Biochemist: The target is a DUF1036 domain-containing protein from Actinomycetes.

Target sequence: MGLTISNRYSARVYVAIGFSDDSCPNNTGPHIMGWWGIDPGGSALVYANDVNEYSPMWLYVAEAVDGVVWAGQHAAQVPNEAFNRCWSPGISGGYARGFRELYVGDNEDYTLTLTR

Starting minibinder sequence: QFLIDTRPKTREGAIAVLEQFAEYLRAVDEENYKMAEDVLRHYESGKINAGFLRLIAEGFRDDVIEAARRRAQ

A model of the two together, with the target as the first chain:
Amino acid sequence: MGLTISNRYSARVYVAIGFSDDSCPNNTGPHIMGWWGIDPGGSALVYANDVNEYSPMWLYVAEAVDGVVWAGQHAAQVPNEAFNRCWSPGISGGYARGFRELYVGDNEDYTLTLTR
Amino acid sequence: QFLIDTRPKTREGAIAVLEQFAEYLRAVDEENYKMAEDVLRHYESGKINAGFLRLIAEGFRDDVIEAARRRAQ
């Protein structure tokens, strides 16, 4: 079980995720964590449990070192360093990133493949 | 009133947006209807907090607003 991110792009990619797991108080939004660095052709298991257990909807943002991004409409201020927190808006010292939705449905195991 | 002007700020508002979006999509986009229902079931089971529900509802609302704008052209 788990969420695996597979980098089939040609440059190293850093990934952050957002998900539900009971760790964040009501009204604070999803749990967000980053960054996993993944070399071209590599993969990372970023979550080790049933991906559909809490929510069939996940968030992610991915940024390649060459400037290519996989992003979406859900803006949050997150740092360039590693982070592990709740979605709260208004973090001082962060930079805006747009998280993209990922629907995993009823799957217990999911692979997100990054390609151009 | 399918399209509302303000983003949902409350738990009840987020639920209402998702229910309206699902009802509209049942007629025109069964896959997205199923997605909205699936999210609501997880929320009702206590597995998604209200803040995350509001983010998801905001995404659906934005998609519906964009689709409505394209139809108006």
């Amino acid at each position: 079980m788990g969420l695996t991110i597979s980098n089939r792009y040609s440059a190293r990619v850093y990934v952050a995720i957002g998900f539900s797991d009971d760790s964040c108080p009501n009204n604070t939004g999803p749990h967000i964590m980053g960054w996993w660095g993944i070399d071209p052709g590599g993969s990372a298991l970023v979550y080790a449990n049933d991906v559909n257990e809490y929510s069939p909807m996940w968030l992610y943002v991915a940024e390649a070192v060459d400037g290519v991004v996989w992003a979406g409409q859900h803006a949050a201020q997150v740092p360039n360093e590693a982070f592990n927190r709740c979605w709260s808006p208004g973090i001082s010292g962060g930079y805006a990133r747009g998280f993209r939705e990922l629907y995993v449905g009823d799957n217990e195991d999911y692979t997100l493949t990054l390609t151009r | 009133q399918f399209l509302i002007d303000t983003r949902p700020k409350t738990r009840e508002g987020a639920i209402a947006v998702l229910e309206q979006f699902a009802e509209y999509l049942r007629a025109v986009d069964e896959e997205n209807y199923k997605m909205a229902e699936d999210v609501l079931r997880h929320y009702e089971s206590g597995k998604i907090n209200a803040g995350f529900l509001r983010l998801i509802a905001e995404g659906f609302r934005d998609d519906v607003i964009e689709a409505a704008r394209r139809r108006a052209q």

Structural biologist: All structures and outcomes here are computed predictions, untested by experiment.

Biochemist: What happens on mutating binder Asp38 to Tyr?

Structural biologist: It is predicted to be strongly deleterious. Asp38, in helix 2, rests against target Pro56 and hydrogen-bonds to target Tyr103. The variant cannot be placed reliably on the target, so poor accommodation of the ring is only a guess. The starting design remains the current lead.

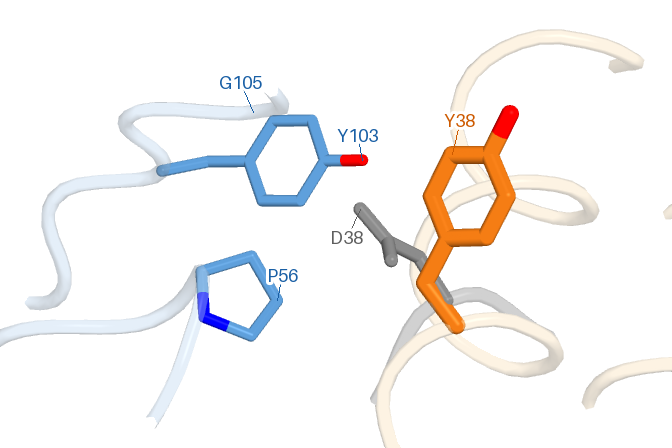
Asp38 to Tyr, overlaid on the earlier pose, with the old side chain gray, the new one orange, and target Pro56, Tyr103 and Gly105 blue. The close-ups each come from a single predicted structure, whose polar contacts are dashed; a bond that most other predictions lack is treated as absent in the text.

Biochemist: What about Ala50 to Leu together with Asp63 to Arg?

Structural biologist: Predicted affinity is much higher, and this variant becomes the current lead. Both positions lie in helix 3. Leu50 keeps alanine's backbone hydrogen bonding to target Asn26 and adds packing against it. Asp63 has no stable partner, whereas Arg63 forms a salt bridge with target Glu101. Either gain could help, but their contributions cannot be separated.

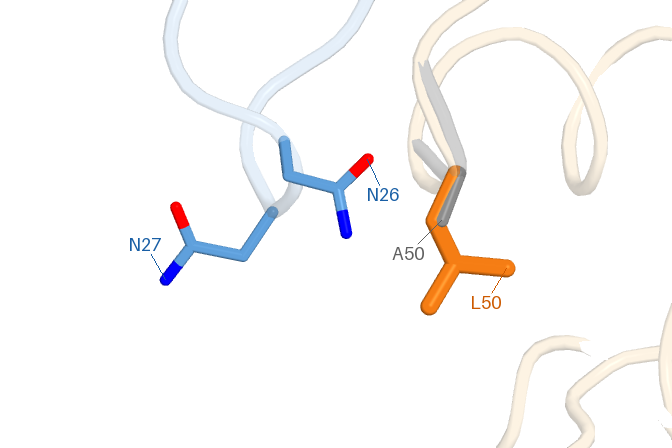
Ala50 to Leu beside target Asn26 and Asn27.

Biochemist: How does Leu55 to Arg compare with that?

Structural biologist: It lowers predicted affinity, so leucine stays. From helix 3, Leu55 sits against target Pro30 and Trp87. Arginine reaches both, plus target His74, but its charge probably suits this largely nonpolar patch less well.

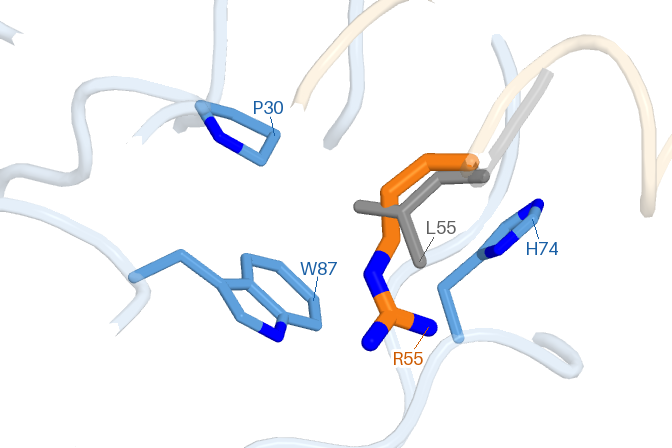
Leu55 to Arg among target Pro30, His74 and Trp87.

Biochemist: And Gly59 to Ser, a turn further along?

Structural biologist: That is predicted to be deleterious and is dropped. Gly59 only grazes target Gln73, His74 and Glu101. Serine hydrogen-bonds to Gln73 and Glu101, while the binder's loop rearranges its contacts. Making room for a side chain may cost more than those bonds return.

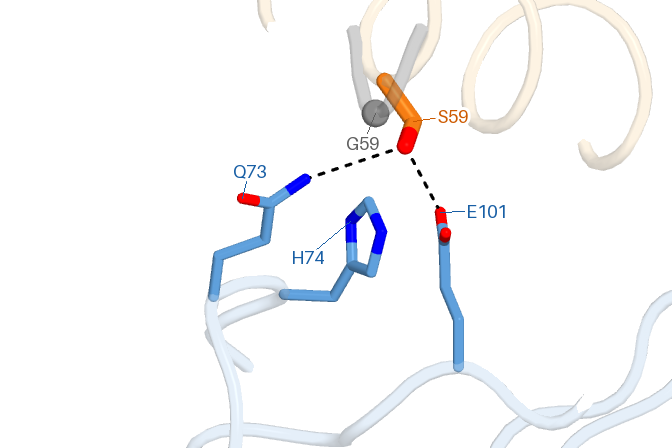
Gly59 to Ser facing target Gln73, His74 and Glu101.

Biochemist: What does Gly59 to Leu do?

Structural biologist: Predicted affinity is much lower, so glycine stays. Leucine presses a nonpolar group against the target's charged Glu101, and binder Asn49 loses its packing with target Asn26 and Gly29. Together with serine, this suggests the helix has little spare room here.

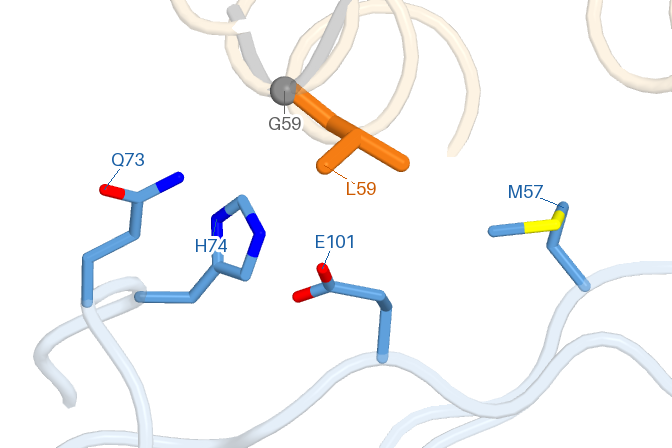
Gly59 to Leu near target Met57, Gln73, His74 and Glu101.

Biochemist: How does Asp38 to Asn fare?

Structural biologist: The mutation is predicted to be beneficial and joins the current lead. Aspartate places a negative charge near target Asp106. Asparagine preserves the contacts with target Pro56 and Tyr103 and adds hydrogen bonds to the target's Asp106 and Gly105 backbone. The similarly sized, neutral amide probably turns a repulsive neighbor into a partner.

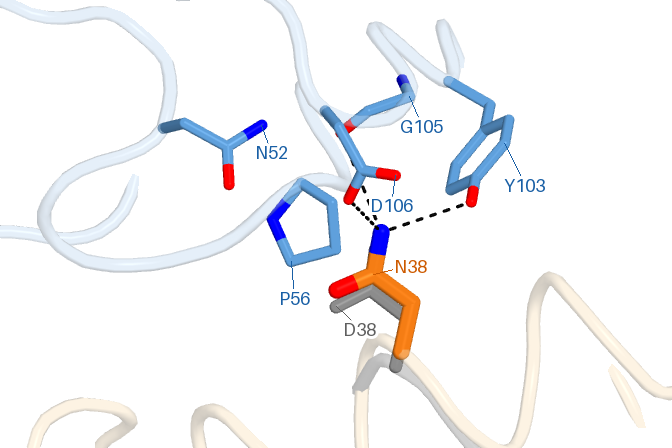
Asp38 to Asn with target Pro56, Tyr103, Gly105 and Asp106.

Biochemist: And from there, Asn38 to Arg?

Structural biologist: It gives much lower predicted affinity, and asparagine is retained. Arginine contacts target Asp106 and hydrogen-bonds to target Asn52, but gives up the hydrogen bonds to target Tyr103 and Asp106. An opposite charge apparently cannot replace the fit of a short amide.

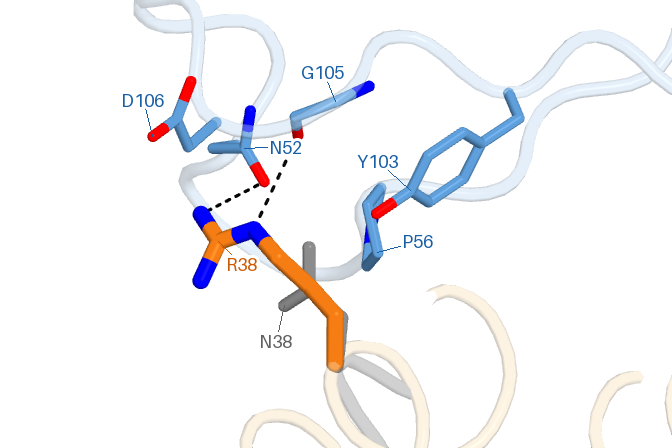
Asn38 to Arg near target Asn52, Pro56, Tyr103 and Asp106.

Biochemist: What about His42 to Tyr, also in helix 2?

Structural biologist: This is predicted to be highly deleterious, so histidine stays. His42 hydrogen-bonds to target Asn52 and lies against target Tyr54, Ser55 and Pro56. Tyrosine instead meets target Pro56, Met57 and Tyr103 in a shifted pose, and binder Asn38 loses its bond to Tyr103. The larger ring probably cannot fit the original site.

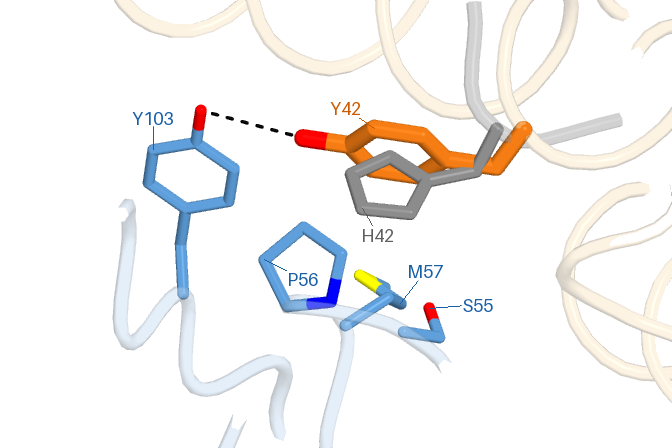
His42 to Tyr, with the old binder overlaid on the new pose, beside target Pro56, Met57 and Tyr103.

Biochemist: What is the effect of Gly51 to Gln?

Structural biologist: It is predicted to be neutral and is not kept. This helix 3 position holds its backbone hydrogen bond to target Asn26 either way. Glutamine adds contact with the target loop at Asn27, Thr28 and Gly29, with no evident benefit.

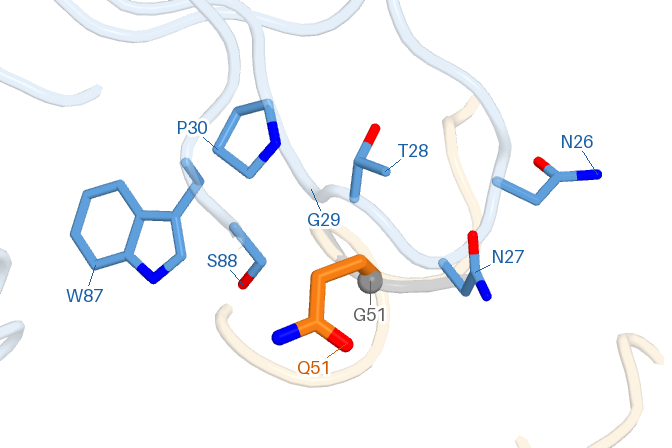
Gln in place of binder Gly51, along the target loop from Asn26 through Pro30.

Biochemist: How about Met35 to Leu with Arg41 to Lys?

Structural biologist: Predicted affinity is far lower, and both helix 2 mutations are dropped. Leucine contacts target Met57 and Tyr103 as methionine does, and lysine, like arginine, only brushes target Asp106. Nearby, binder Asn38 loses its bond to the target's Gly105 backbone, and binder His42 loosens its hold on target Asn52. The harm may be indirect, and neither mutation can be singled out.

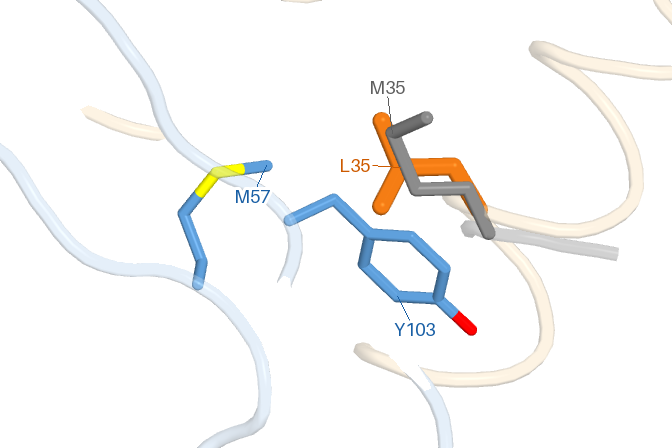
Met35 to Leu against target Met57 and Tyr103.

Biochemist: And Lys47 to Tyr, in the binder's loop?

Structural biologist: Predicted affinity is about the same, so lysine remains. Both residues lie against target Tyr54 and hydrogen-bond through their backbone to target Ser20, which may explain the tolerance. Tyrosine's extra contact with target Asp22 makes no apparent difference.

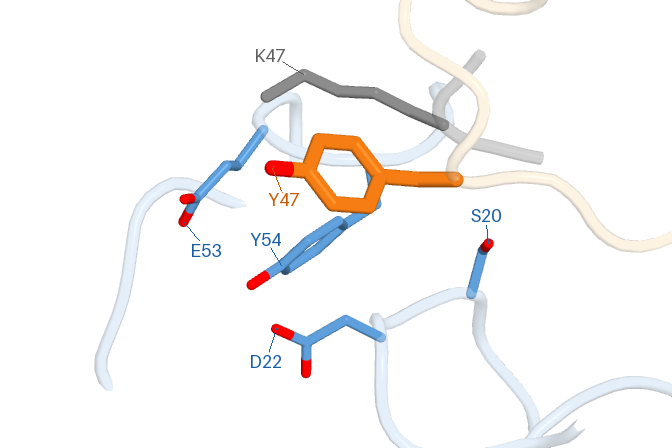
Lys47 to Tyr near target Ser20, Asp22 and Tyr54.

Biochemist: What comes of Lys34 to Ile plus Leu55 to Phe?

Structural biologist: The pair is predicted to be strongly deleterious and is discarded. Binder position 34, in helix 2, loses a marginal contact with target Tyr103. Phe55 extends beyond target Pro30 and Trp87 to Leu59, His74, Ala75 and Ala76, while binder Asn38 loses its bonds to target Gly105 and Asp106. The bulky ring may disturb the binder's seating, though Ile34 could also contribute.

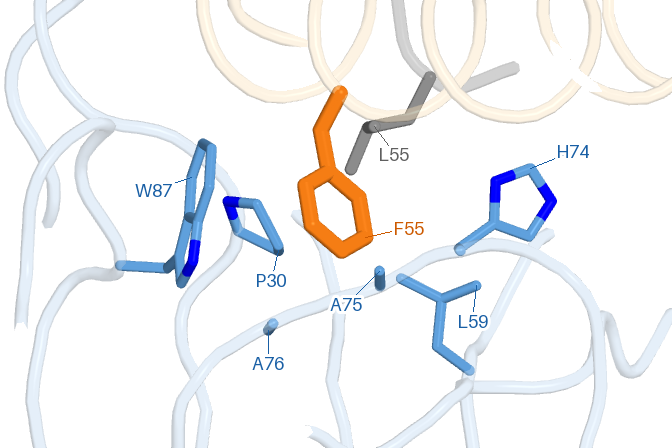
Leu55 to Phe among target Pro30, Leu59, His74 and Trp87.

Biochemist: What about Tyr43 to Ala?

Structural biologist: Predicted affinity is higher, making this variant the current lead. Neither residue at this helix 2 position touches the target consistently, so the contacts do not explain the gain.

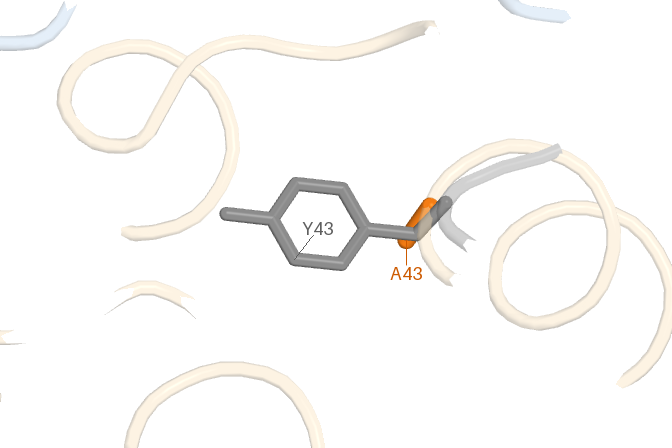
Tyr43 to Ala, with no target residue close enough to draw.

Biochemist: How does His42 to Ser compare?

Structural biologist: It is predicted to be neutral, and histidine is kept. Serine trades histidine's packing and its bonds to target Asn52 for a hydrogen bond to the target's Tyr54 backbone. Binder Lys47 also gains one to the target's Glu53 backbone. A small polar residue seems able to compensate here.

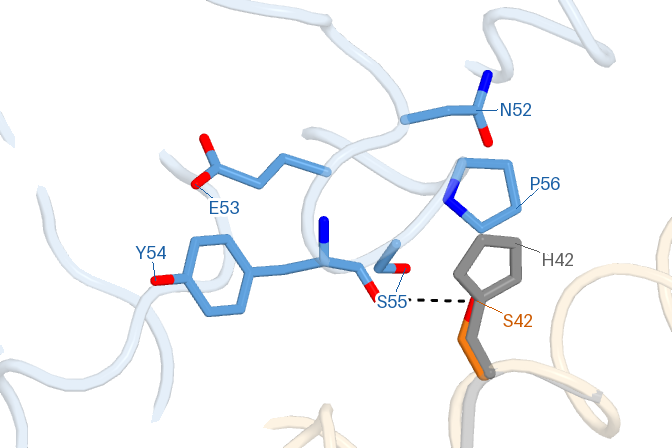
His42 to Ser beside target Asn52 through Pro56.

Biochemist: And Asn38 to Leu combined with His42 to Ile?

Structural biologist: That variant has much lower predicted affinity and is set aside. Neither new side chain can hydrogen-bond, so these positions lose their polar links to target Asn52, Tyr103, Gly105 and Asp106. Both settle against target Met57 and Tyr103. Nonpolar contact appears a poor substitute, although each mutation's share is unknown.

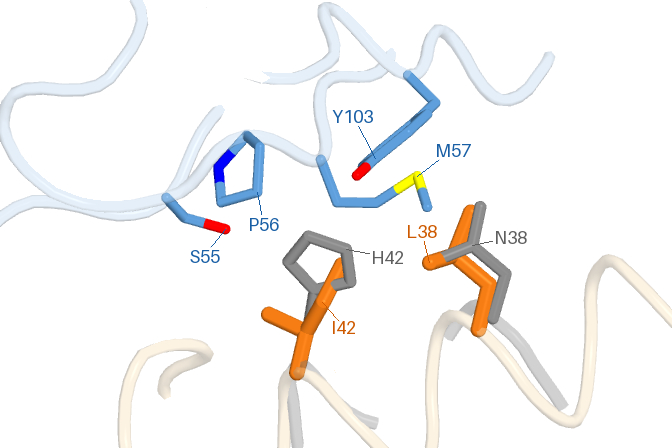
Asn38 to Leu and His42 to Ile, with the old binder overlaid on the new pose, near target Pro56, Met57 and Tyr103.

Biochemist: What does Asp62 to Gly do?

Structural biologist: It leaves predicted affinity essentially unchanged, and aspartate stays. Glycine removes a hydrogen bond from helix 3 to target Gln73, suggesting that this bond contributes little.

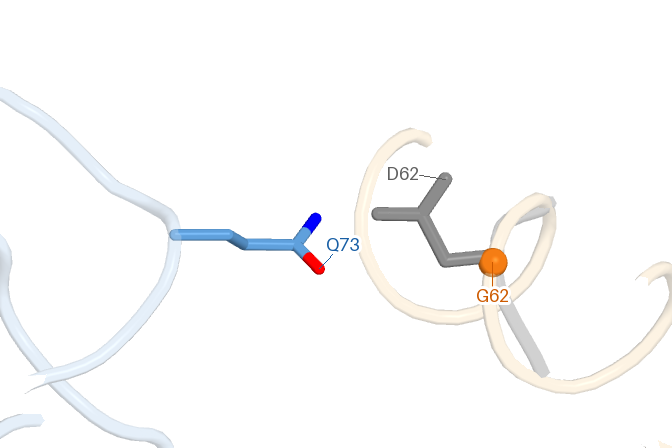
Asp62 to Gly beside target Gln73.

Biochemist: How about Leu55 to Ile with Glu58 to Leu?

Structural biologist: Together they are predicted to be neutral, and neither is adopted. Isoleucine keeps the contacts with target Pro30 and Trp87 and adds His74, consistent with that patch suiting a medium-sized aliphatic group. Binder position 58, also in helix 3, only skims target Gln73 and His74 with either residue.

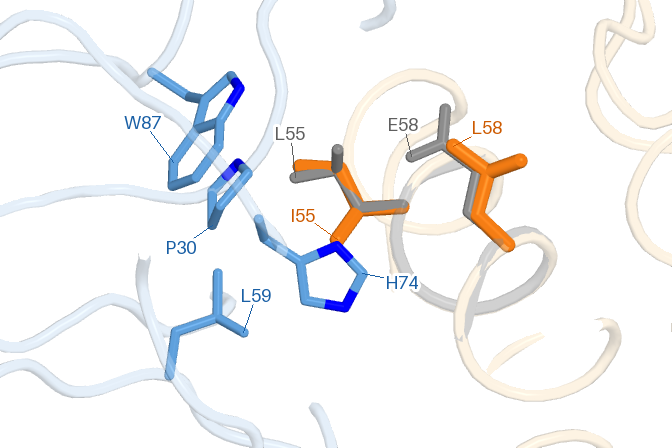
Leu55 to Ile and Glu58 to Leu near target Pro30, His74 and Trp87.

Biochemist: And Phe52 to Ile?

Structural biologist: It is predicted to be deleterious, so phenylalanine stays. From helix 3, its ring spans target Phe19, Ser20, Gly29, Pro30 and Leu59. Isoleucine reaches only Phe19 and Pro30, probably leaving the site underfilled.

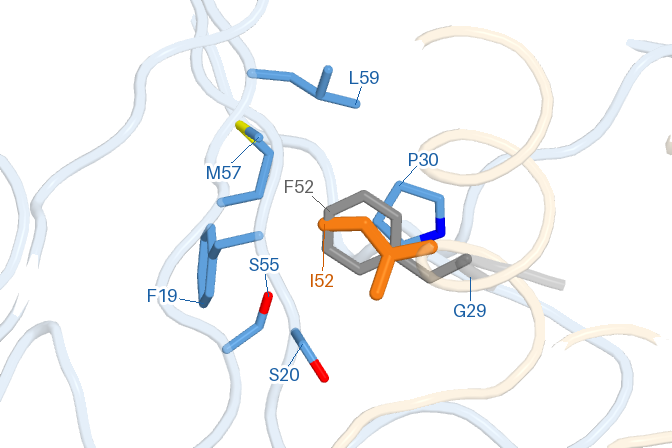
Phe52 to Ile among target Phe19, Ser20, Gly29, Pro30 and Leu59.

Biochemist: Which design ranks best overall?

Structural biologist: The one carrying Asp38 to Asn, Tyr43 to Ala, Ala50 to Leu and Asp63 to Arg. Its predicted affinity is much higher than the starting design's, and its interface is modelled with confidence.

Final sequence: QFLIDTRPKTREGAIAVLEQFAEYLRAVDEENYKMAENVLRHAESGKINLGFLRLIAEGFRDRVIEAARRRAQ

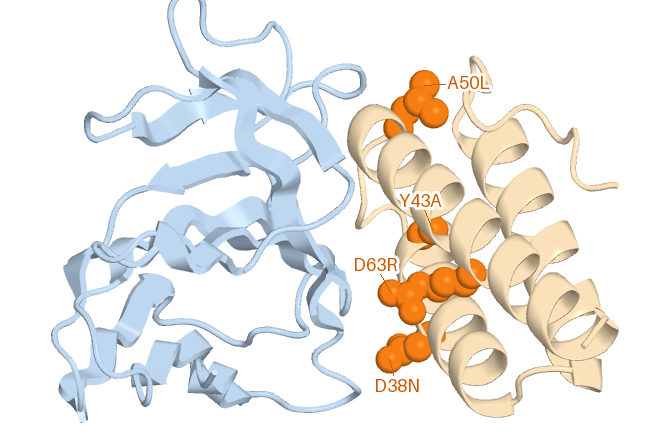
The whole final complex, with the target pale blue, the binder pale orange, and side chains differing from the start as orange spheres.

Biochemist: So what does this target want from a binder?

Structural biologist: On helix 2, the predictions favor a short neutral amide at 38 for target Tyr103, Gly105 and Asp106, and histidine or serine at 42. They also favor keeping Met35, against target Met57 and Tyr103, together with binder Arg41. Binder positions 47 and 51 bond through their backbones and tolerate the replacements tried.

On helix 3, they favor an aromatic ring at 52, a medium-sized aliphatic residue at 55 for target Pro30 and Trp87, and glycine at 59. Binder Leu50 and Arg63, facing target Asn26 and Glu101, are favored as a pair, and alanine is favored at 43 for unclear reasons.

The predictions argue against charge or bulk at 38, tyrosine at 42, making both of those positions nonpolar, arginine at 55, and adding a side chain at 59. Extra contacts do not by themselves raise predicted affinity, especially when the hydrogen bonds from helix 2 are lost in exchange.